Target, peptidase M52 from Pseudomonadota: MTGTAARRSEEGLDISGEAHRTLVLGLGNAVLTDDGVGIHVVRRLDADADAGLPQGVTLRDGGTIGLGLLPEIADADALIVVDAAELHAAPGSVRVFEGAEMDARVGRSKGSAHEIALSDVMTAAAISGSRPERRALIAIQPENLSWGTEPTDAVAAAIPQACAAIAGLVDKWTR

Starting design, a 78-residue minibinder: SREEKDRRVVATYLAYALAIKAEVRALENGNPGGREARLAIARLRLAQIDAAYDAVYEHYGPDPELRGMFEAYRRENQ

Computed backbone of the complex, before any changes:
């Protein structure tokens, strides 16, 4: 006597709450060492054929473009931003801020040009009614923000954890 | 509807651009001193909005109504 687990797909099927298109946006300046970590995370995911991300996930190197990303954010059903952020934690620490926690964090974090731009674009999306309902910031604590194209060892070691957090959010939001 | 959302996004972007331009002009026309940091940030935000213009225009510009909004903005602001 086995349960009837599979019947859900025929009767209970609806599309409410399901993200149709998820934008994963890596931000930062790739020539400032750990400030480029968001870009490295997105590139790691793009290169990983076995990442297991479903169709409908777009990986975007957003660099420091800012408000130029507004159309893409406005068209997305879900948004994941990856960026270096001051967490007052050990280098390479990873924090995930979802929904309103992301909004509050982004509104306070204006230490760099791309942080200011992210605050502006999220505000514009909110005011226009186009802010993705499902949204998160994956913040990685940097160690070094001087000139350099490679992350520090501590921050590089966080990249797999950030990739796993992205996959976890996508999985959570598409169920 | 999608058309209404797109109109709101374009209107919001252009209103944001106008507000930042006005802030830069107000700070430039005021007394120097005590406002250098605010002006630098405002100019940075304006530069970011200007750099974004082509990408935002390219995305929405195929719609003649939305294109007209950008063109009206451009006539007013150079």
């Amino acid at each position: 006597m086995t349960g009837t687990a599979a019947r859900r797909s025929e009767e209970g099927l609806d599309i409410s709450g399901e993200a149709h298109r998820t934008l994963v946006l890596g931000l930062g300046n790739a020539v400032l060492t750990d400030d480029g970590v968001g870009i490295h995370v997105v590139r790691r995911l793009d290169a990983d054929a076995d990442a297991g991300l479903p169709q409908g996930v777009t990986l975007r190197d957003g660099g420091t473009i800012g408000l130029g990303l507004l159309p893409e954010i406005a068209d997305a059903d879900a948004l994941i931003v990856v960026d270096a952020a001051e967490l007052h934690a050990a280098p390479g620490s990873v924090r995930v801020f979802e929904g309103a926690e992301m909004d509050a964090r982004v509104g306070r974090s204006k230490g760099s040009a791309h942080e200011i731009a992210l605050s502006d674009v999220m505000t514009a999306a909110a005011i226009s009614g186009s802010r993705p309902e499902r949204r998160a910031l994956i913040a990685i604590q940097p160690e070094n923000l001087s000139w350099g194209t490679e992350p520090t060892d501590a921050v590089a070691a966080a990249i797999p954890q950030a990739c796993a957090a992205i996959a976890g959010l996508v999985d959570k939001w598409t169920r | 509807s999608r058309e209404e959302k797109d109109r709101r996004v374009v209107a919001t972007y252009l209103a944001y651009a106008l507000a930042i331009k006005a802030e830069v002009r107000a700070l430039e026309n005021g007394n120097p001193g005590g406002r250098e940091a605010r002006l630098a940030i405002a100019r940075l935000r304006l530069a970011q909005i200007d750099a974004a213009y082509d990408a935002v225009y390219e995305h929405y510009g195929p719609d003649p109504e939305l294109r007209g909004m950008f063109e009206a903005y451009r006539r007013e602001n150079q």

The site is mostly helical and is formed mainly by two stretches of the target. One runs from the loop residues Ile65 and Gly66 through Leu67, Gly68 and Pro71 to Asp75. The other runs from Ala113 through Asp120 and Ala124 to Ser130. The binder meets them with helix 1, which includes Val9, Thr12 and Tyr16, and helix 2, whose contacts extend from Leu44 to Tyr60. All structures and changes in binding described here are computed, not measured in the laboratory. Each variant is made from the running best, initially the starting design.

The mutation L44F enlarges a helix 2 leucine that rests against target Ala113. Relative to the running best, it is predicted to make the design a poorer binder. Phe44 reaches target Ile116 as well as Ala113, but binder Gln48 loses its hydrogen bond to the Ala113 backbone. The added packing may not repay that loss, and Leu44 stays.

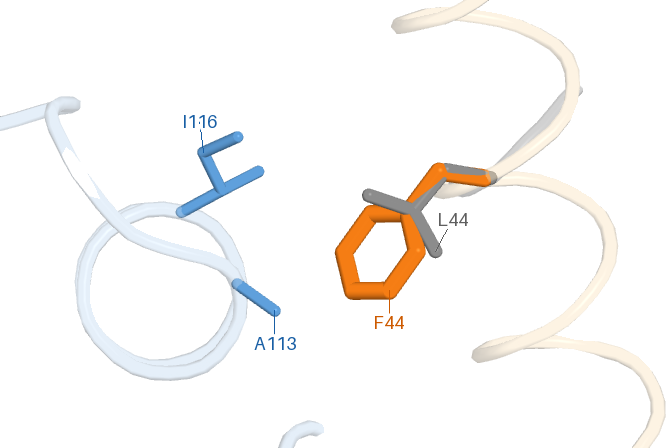
L44F beside target Ala113 and Ile116, with the old binder laid onto the new pose (old side chain gray, new side chain orange, target residues blue). Only one of the repeated predictions is pictured each time, with dashes for its possible hydrogen bonds; the text counts only contacts that most of the models share.

Q48D places a shorter, acidic side chain in helix 2, where glutamine hydrogen-bonds to the backbone of target Ala113. The predicted affinity conferred by Q48D far exceeds that of the running best. Asp48 lies against target Gly66 and Leu67 and hydrogen-bonds to the Leu67 backbone. A carboxylate suits the exposed backbone amides where a loop enters a helix, which probably explains the gain. Q48D is carried forward.

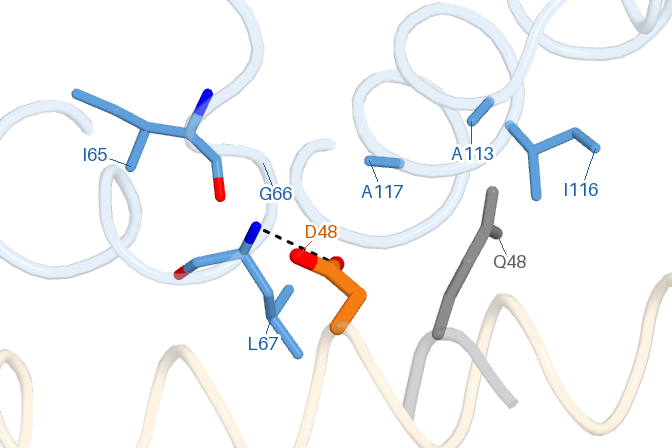
Q48D with target Ile65, Gly66, Leu67, Ala113, Ile116 and Ala117.

A52D puts an aspartate one turn further along helix 2, replacing an alanine that touches target Leu67. When the variant is compared with the running best, its computed binding is far worse. No reliable bound arrangement emerges, plausibly because a charged group is costly to bury against leucine in a space that fits a methyl group.

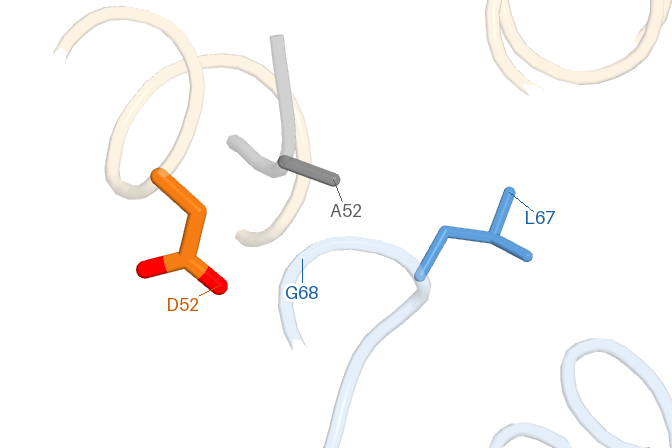
A52D beside target Leu67 and Gly68.

V56T exchanges a methyl group for a hydroxyl on the helix 2 valine that contacts target Pro71. By the model's reckoning, the variant is a much weaker binder than the running best, and its placement on the target is uncertain. Threonine and valine are nearly the same shape, so the result suggests that this contact needs to be nonpolar.

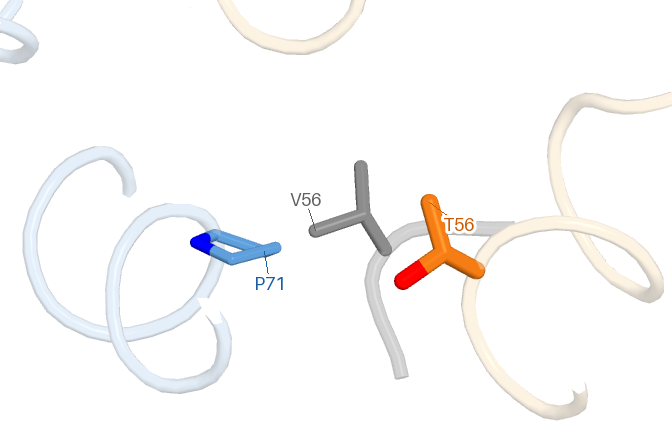
V56T next to target Pro71.

V56L gives the same valine, facing target Pro71, a longer aliphatic replacement. Relative to the running best, it makes the design a better binder in the prediction. Leu56 spans target Gly68 and Pro71, although binder Val9 loses contact with target Ala74. Leucine probably fills the space left open by the absence of a side chain on Gly68. The running best now carries Q48D and V56L.

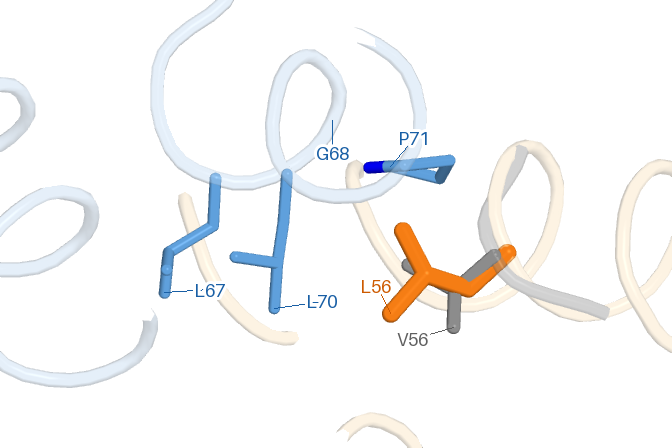
V56L among target Leu67, Gly68, Leu70 and Pro71.

E23I replaces a helix 1 glutamate that has no consistent contact with the target. The modelled affinity of this variant trails that of the running best by a wide margin. Ile23 has no consistent partner on the target either, so the contacts do not explain the result. An effect on the binder's own fold is possible.

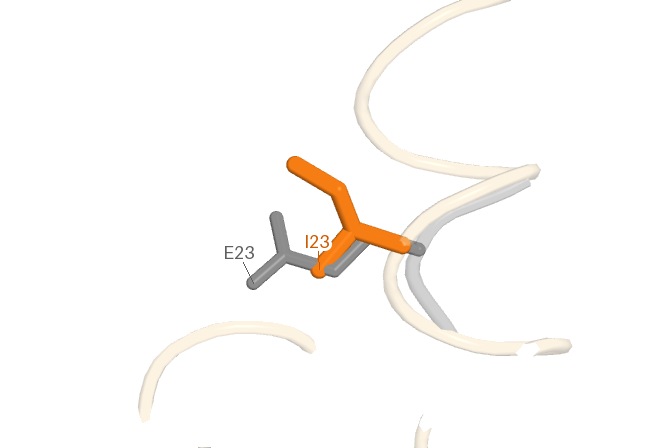
E23I, with no target residue near enough to be drawn.

V9L and T12F together enlarge two helix 1 residues: Val9, which touches target Leu70, and Thr12, which sits against target Ala124, Ile127 and Ser128. Set against the running best, the variant is predicted to bind far worse. The model finds no dependable complex. Crowding between closely packed helices is a likely cause, but neither mutation can be singled out.

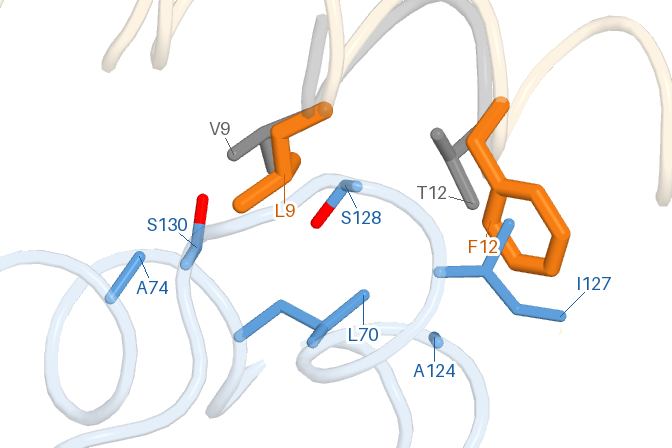
V9L and T12F with target Leu70, Ala74, Ala124, Ile127, Ser128 and Ser130.

Y16H is paired with D48V. Binder Tyr16 packs against target Asp120 and hydrogen-bonds to it, while binder Asp48 engages target Gly66 and Leu67 and lies near the like charge of Asp120. By the model's reckoning, the variant is a far weaker binder than the running best, with no well-defined position on the target. Valine cannot hydrogen-bond through its side chain and histidine has less reach than tyrosine, so either change could contribute.

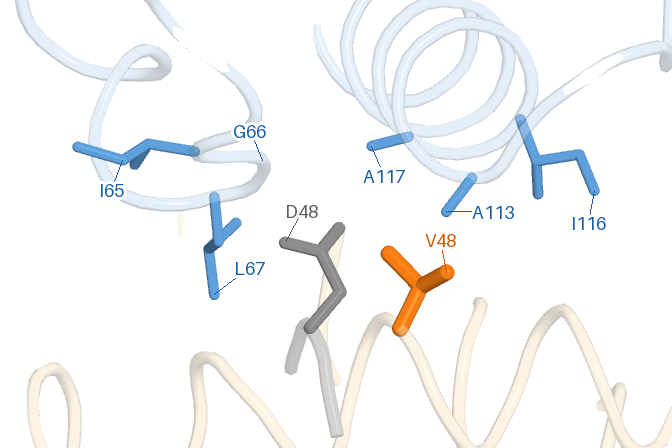
D48V with target Ile65, Gly66, Leu67, Ala113, Ile116 and Ala117.

L56A trims the helix 2 leucine that covers target Gly68 and Pro71. Relative to the running best, it is expected to make the design a much poorer binder. The prediction does not settle on a binding mode. Alanine is nonpolar and favors helices, so the loss suggests that position 56 also needs enough bulk to reach the target.

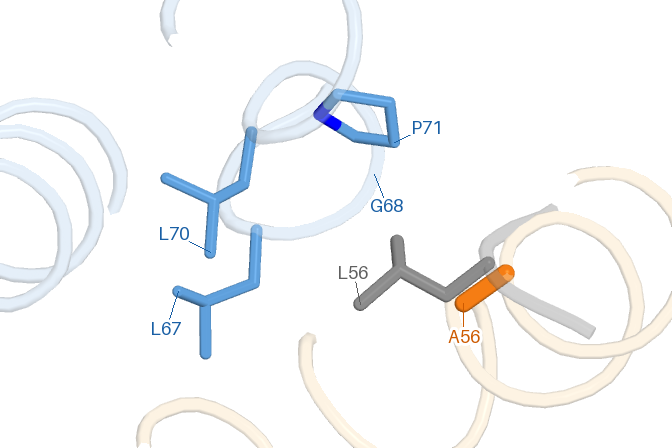
L56A among target Leu67, Gly68, Leu70 and Pro71.

D48A and L56R alter both the aspartate bonded to the backbone of target Leu67 and the leucine lying over target Gly68 and Pro71. The predicted affinity conferred by the pair falls far below that of the running best, and no trustworthy interface is obtained. Removing the hydrogen bond and bringing a charge to a nonpolar patch may both be costly, though their effects are not separated here.

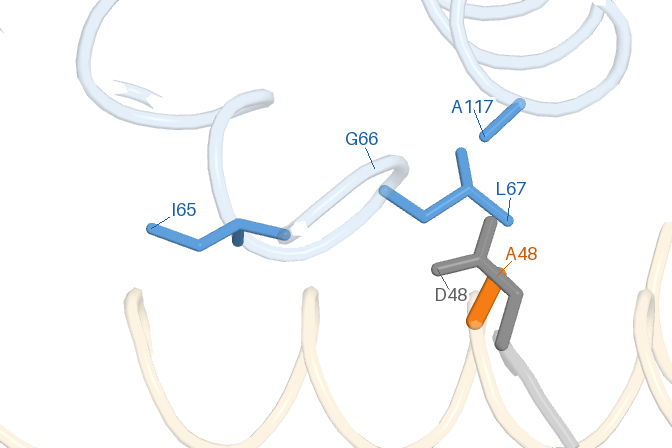
D48A near target Ile65, Gly66, Leu67 and Ala117, with the variant laid onto the earlier design's pose.

V9L and Y16Q change the helix 1 residues that contact target Leu70 and Asp120, respectively. Compared with the running best, the variant has far worse computed binding, and its bound geometry is unresolved. Glutamine may cover less surface than the tyrosine ring, or leucine may crowd position 9. V9L also occurs in the variant with T12F, which casts suspicion on it without isolating it.

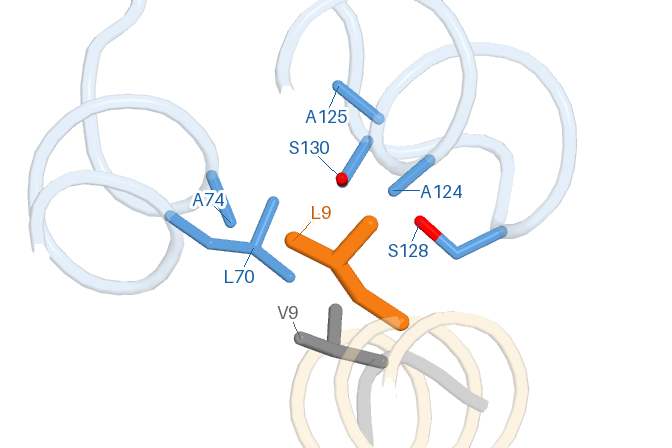
V9L near target Leu70, Ala74, Ala124 and Ser128, with the variant laid onto the earlier design's pose.

R45L replaces the helix 2 arginine that lies along target Ile116 and forms a salt bridge with target Asp120. By the model's reckoning, the variant is a much weaker binder than the running best and cannot be placed with confidence. Leucine could in principle pack against Ile116, but it cannot pair with Asp120. The arginine may also ease repulsion between that residue and binder Asp48.

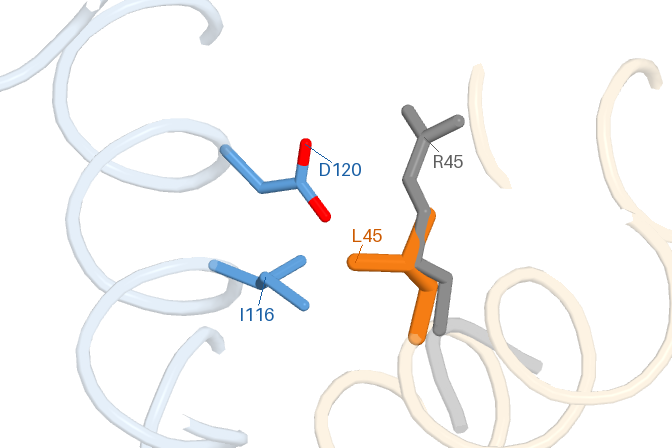
R45L beside target Ile116 and Asp120, with the variant laid onto the earlier design's pose.

D48F substitutes an aromatic ring for the aspartate that contacts target Gly66 and bonds to the Leu67 backbone. Relative to the running best, it makes the design a far poorer binder in the prediction, and no convincing complex forms. Any relief from the nearby charge of target Asp120 seems outweighed by the missing hydrogen bond, the added bulk, or both.

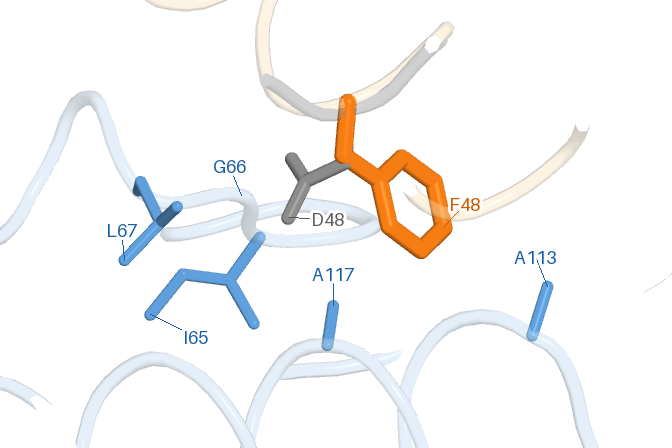
D48F with target Ile65, Gly66, Leu67, Ala113 and Ala117.

Y16M and A55V change one residue in each contacting helix. Binder Tyr16 hydrogen-bonds to target Asp120, and binder Ala55 only grazes target Gly68. The predicted affinity conferred by the pair exceeds that of the running best. Met16 gives up the hydrogen bond but nestles among target Leu67, Asp120, Thr123 and Ala124, while Val55 rests on Gly68. Binder Arg45 also gains packing against Asp120, as does binder Ile49 against Leu67. A closer fit is the likely reason, although neither mutation can be credited alone. Both join Q48D and V56L in the running best.

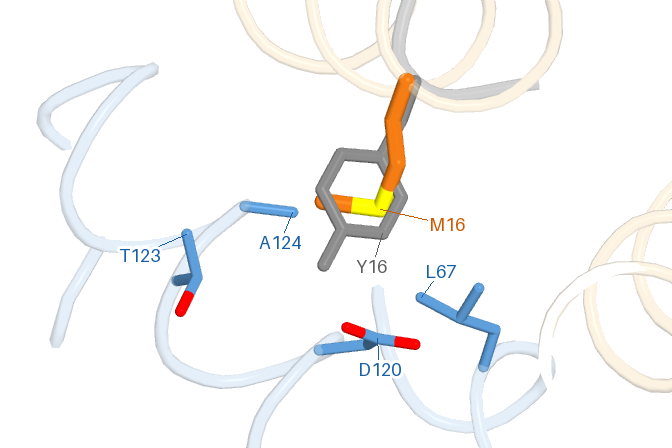
Y16M among target Leu67, Asp120, Thr123 and Ala124.

K5L is combined with V55L. In helix 1, Lys5 hydrogen-bonds to the backbone of target Ala74 and touches target Ser130; in helix 2, Val55 meets target Gly68. Judged against the running best, the variant's modelled binding is far worse, with no reliable contacts to inspect. Leucine cannot reproduce the lysine's hydrogen bond and may be too long for position 55, but the share of each is unknown.

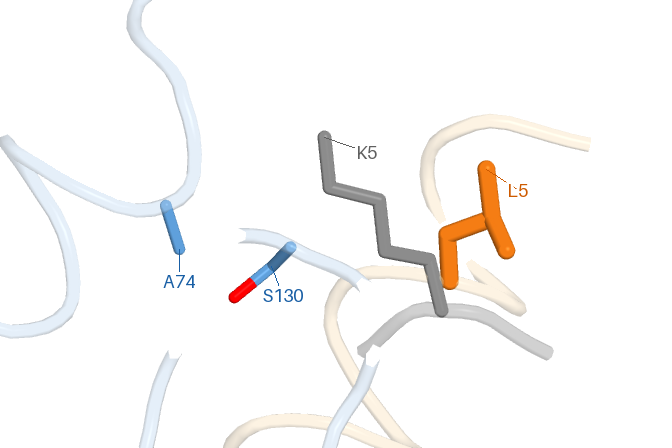
K5L near target Ala74 and Ser130, with the variant laid onto the earlier design's pose.

R45L is now made in the background containing Met16 and Val55, where the arginine packs against target Ile116 and Asp120 and retains its salt bridge. By the model's reckoning, this variant is a far weaker binder than the running best. Its position on the target is again uncertain. The agreement between backgrounds suggests that the charge pair matters whether binder position 16 holds tyrosine or methionine.

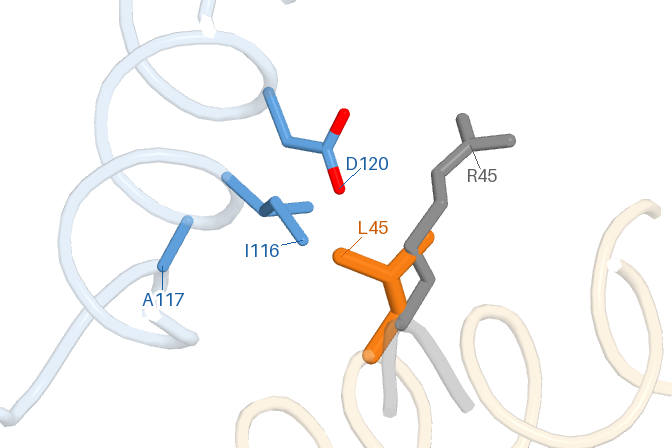
R45L beside target Ile116, Ala117 and Asp120.

H59Y changes the ring of a helix 2 residue that leans on target Pro71. Relative to the running best, it is predicted to give a roughly equivalent binder. Tyr59 keeps the Pro71 contact and hydrogen-bonds to target Asp75, and binder Arg2 is no longer close to the like charge of target Arg21. The new bond may add little because water competes for it. His59 is retained.

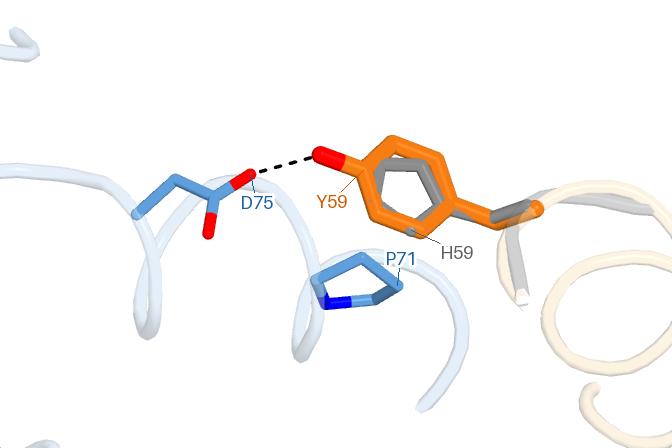
H59Y beside target Pro71 and Asp75.

I49Y introduces tyrosine at the helix 2 isoleucine that contacts target Leu67. The computed affinity conferred by I49Y about equals that of the running best. Tyr49 touches target Leu67 and Asp120, and binder Thr12 gains contact with target Ser128, but binder Met16 no longer packs against Asp120. These changes may offset one another, and Ile49 stays.

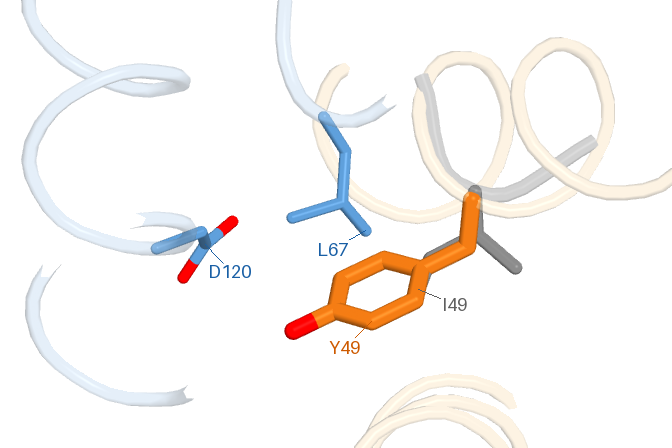
I49Y beside target Leu67 and Asp120.

The best design overall carries Y16M, Q48D, A55V and V56L. It is predicted to bind far better than the starting design, and its interface is modelled with confidence.

Final sequence: SREEKDRRVVATYLAMALAIKAEVRALENGNPGGREARLAIARLRLADIDAAYDVLYEHYGPDPELRGMFEAYRRENQ

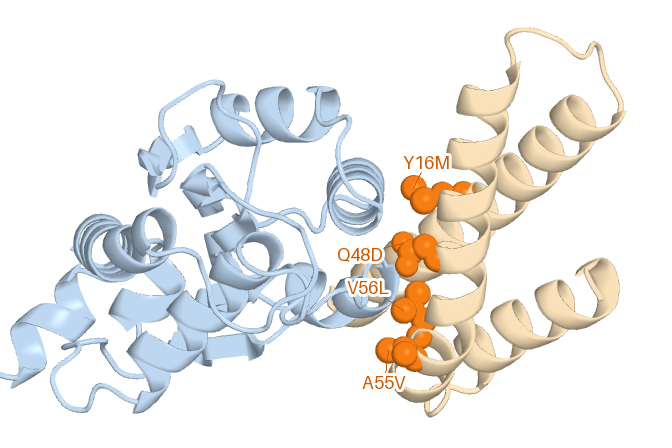
The whole final complex, with the target pale blue, the binder pale orange and the side chains that differ from the start as orange spheres.

Against this target, the predictions favor close nonpolar packing anchored by well-placed polar groups. On binder helix 2, they prefer aspartate at position 48, bonded to the backbone of target Leu67, and arginine at position 45, paired with target Asp120. The target surface formed by Leu67, Gly68 and Pro71 calls for nonpolar side chains of suitable size: alanine is preferred to aspartate at binder position 52, and leucine to valine at 56, where threonine and alanine fare much worse. Methionine at 16 and valine at 55 are favored as a pair. Positions 49 and 59 each accept tyrosine without a predicted gain.

The predictions disfavor burying polar groups at binder positions 52 and 56, removing the charge of Arg45, and placing phenylalanine at 44 or 48. They also support keeping binder Lys5, Val9 and Thr12, although that evidence comes only from paired mutations. Binder Glu23 shows that a residue without a steady target contact is not necessarily free to change.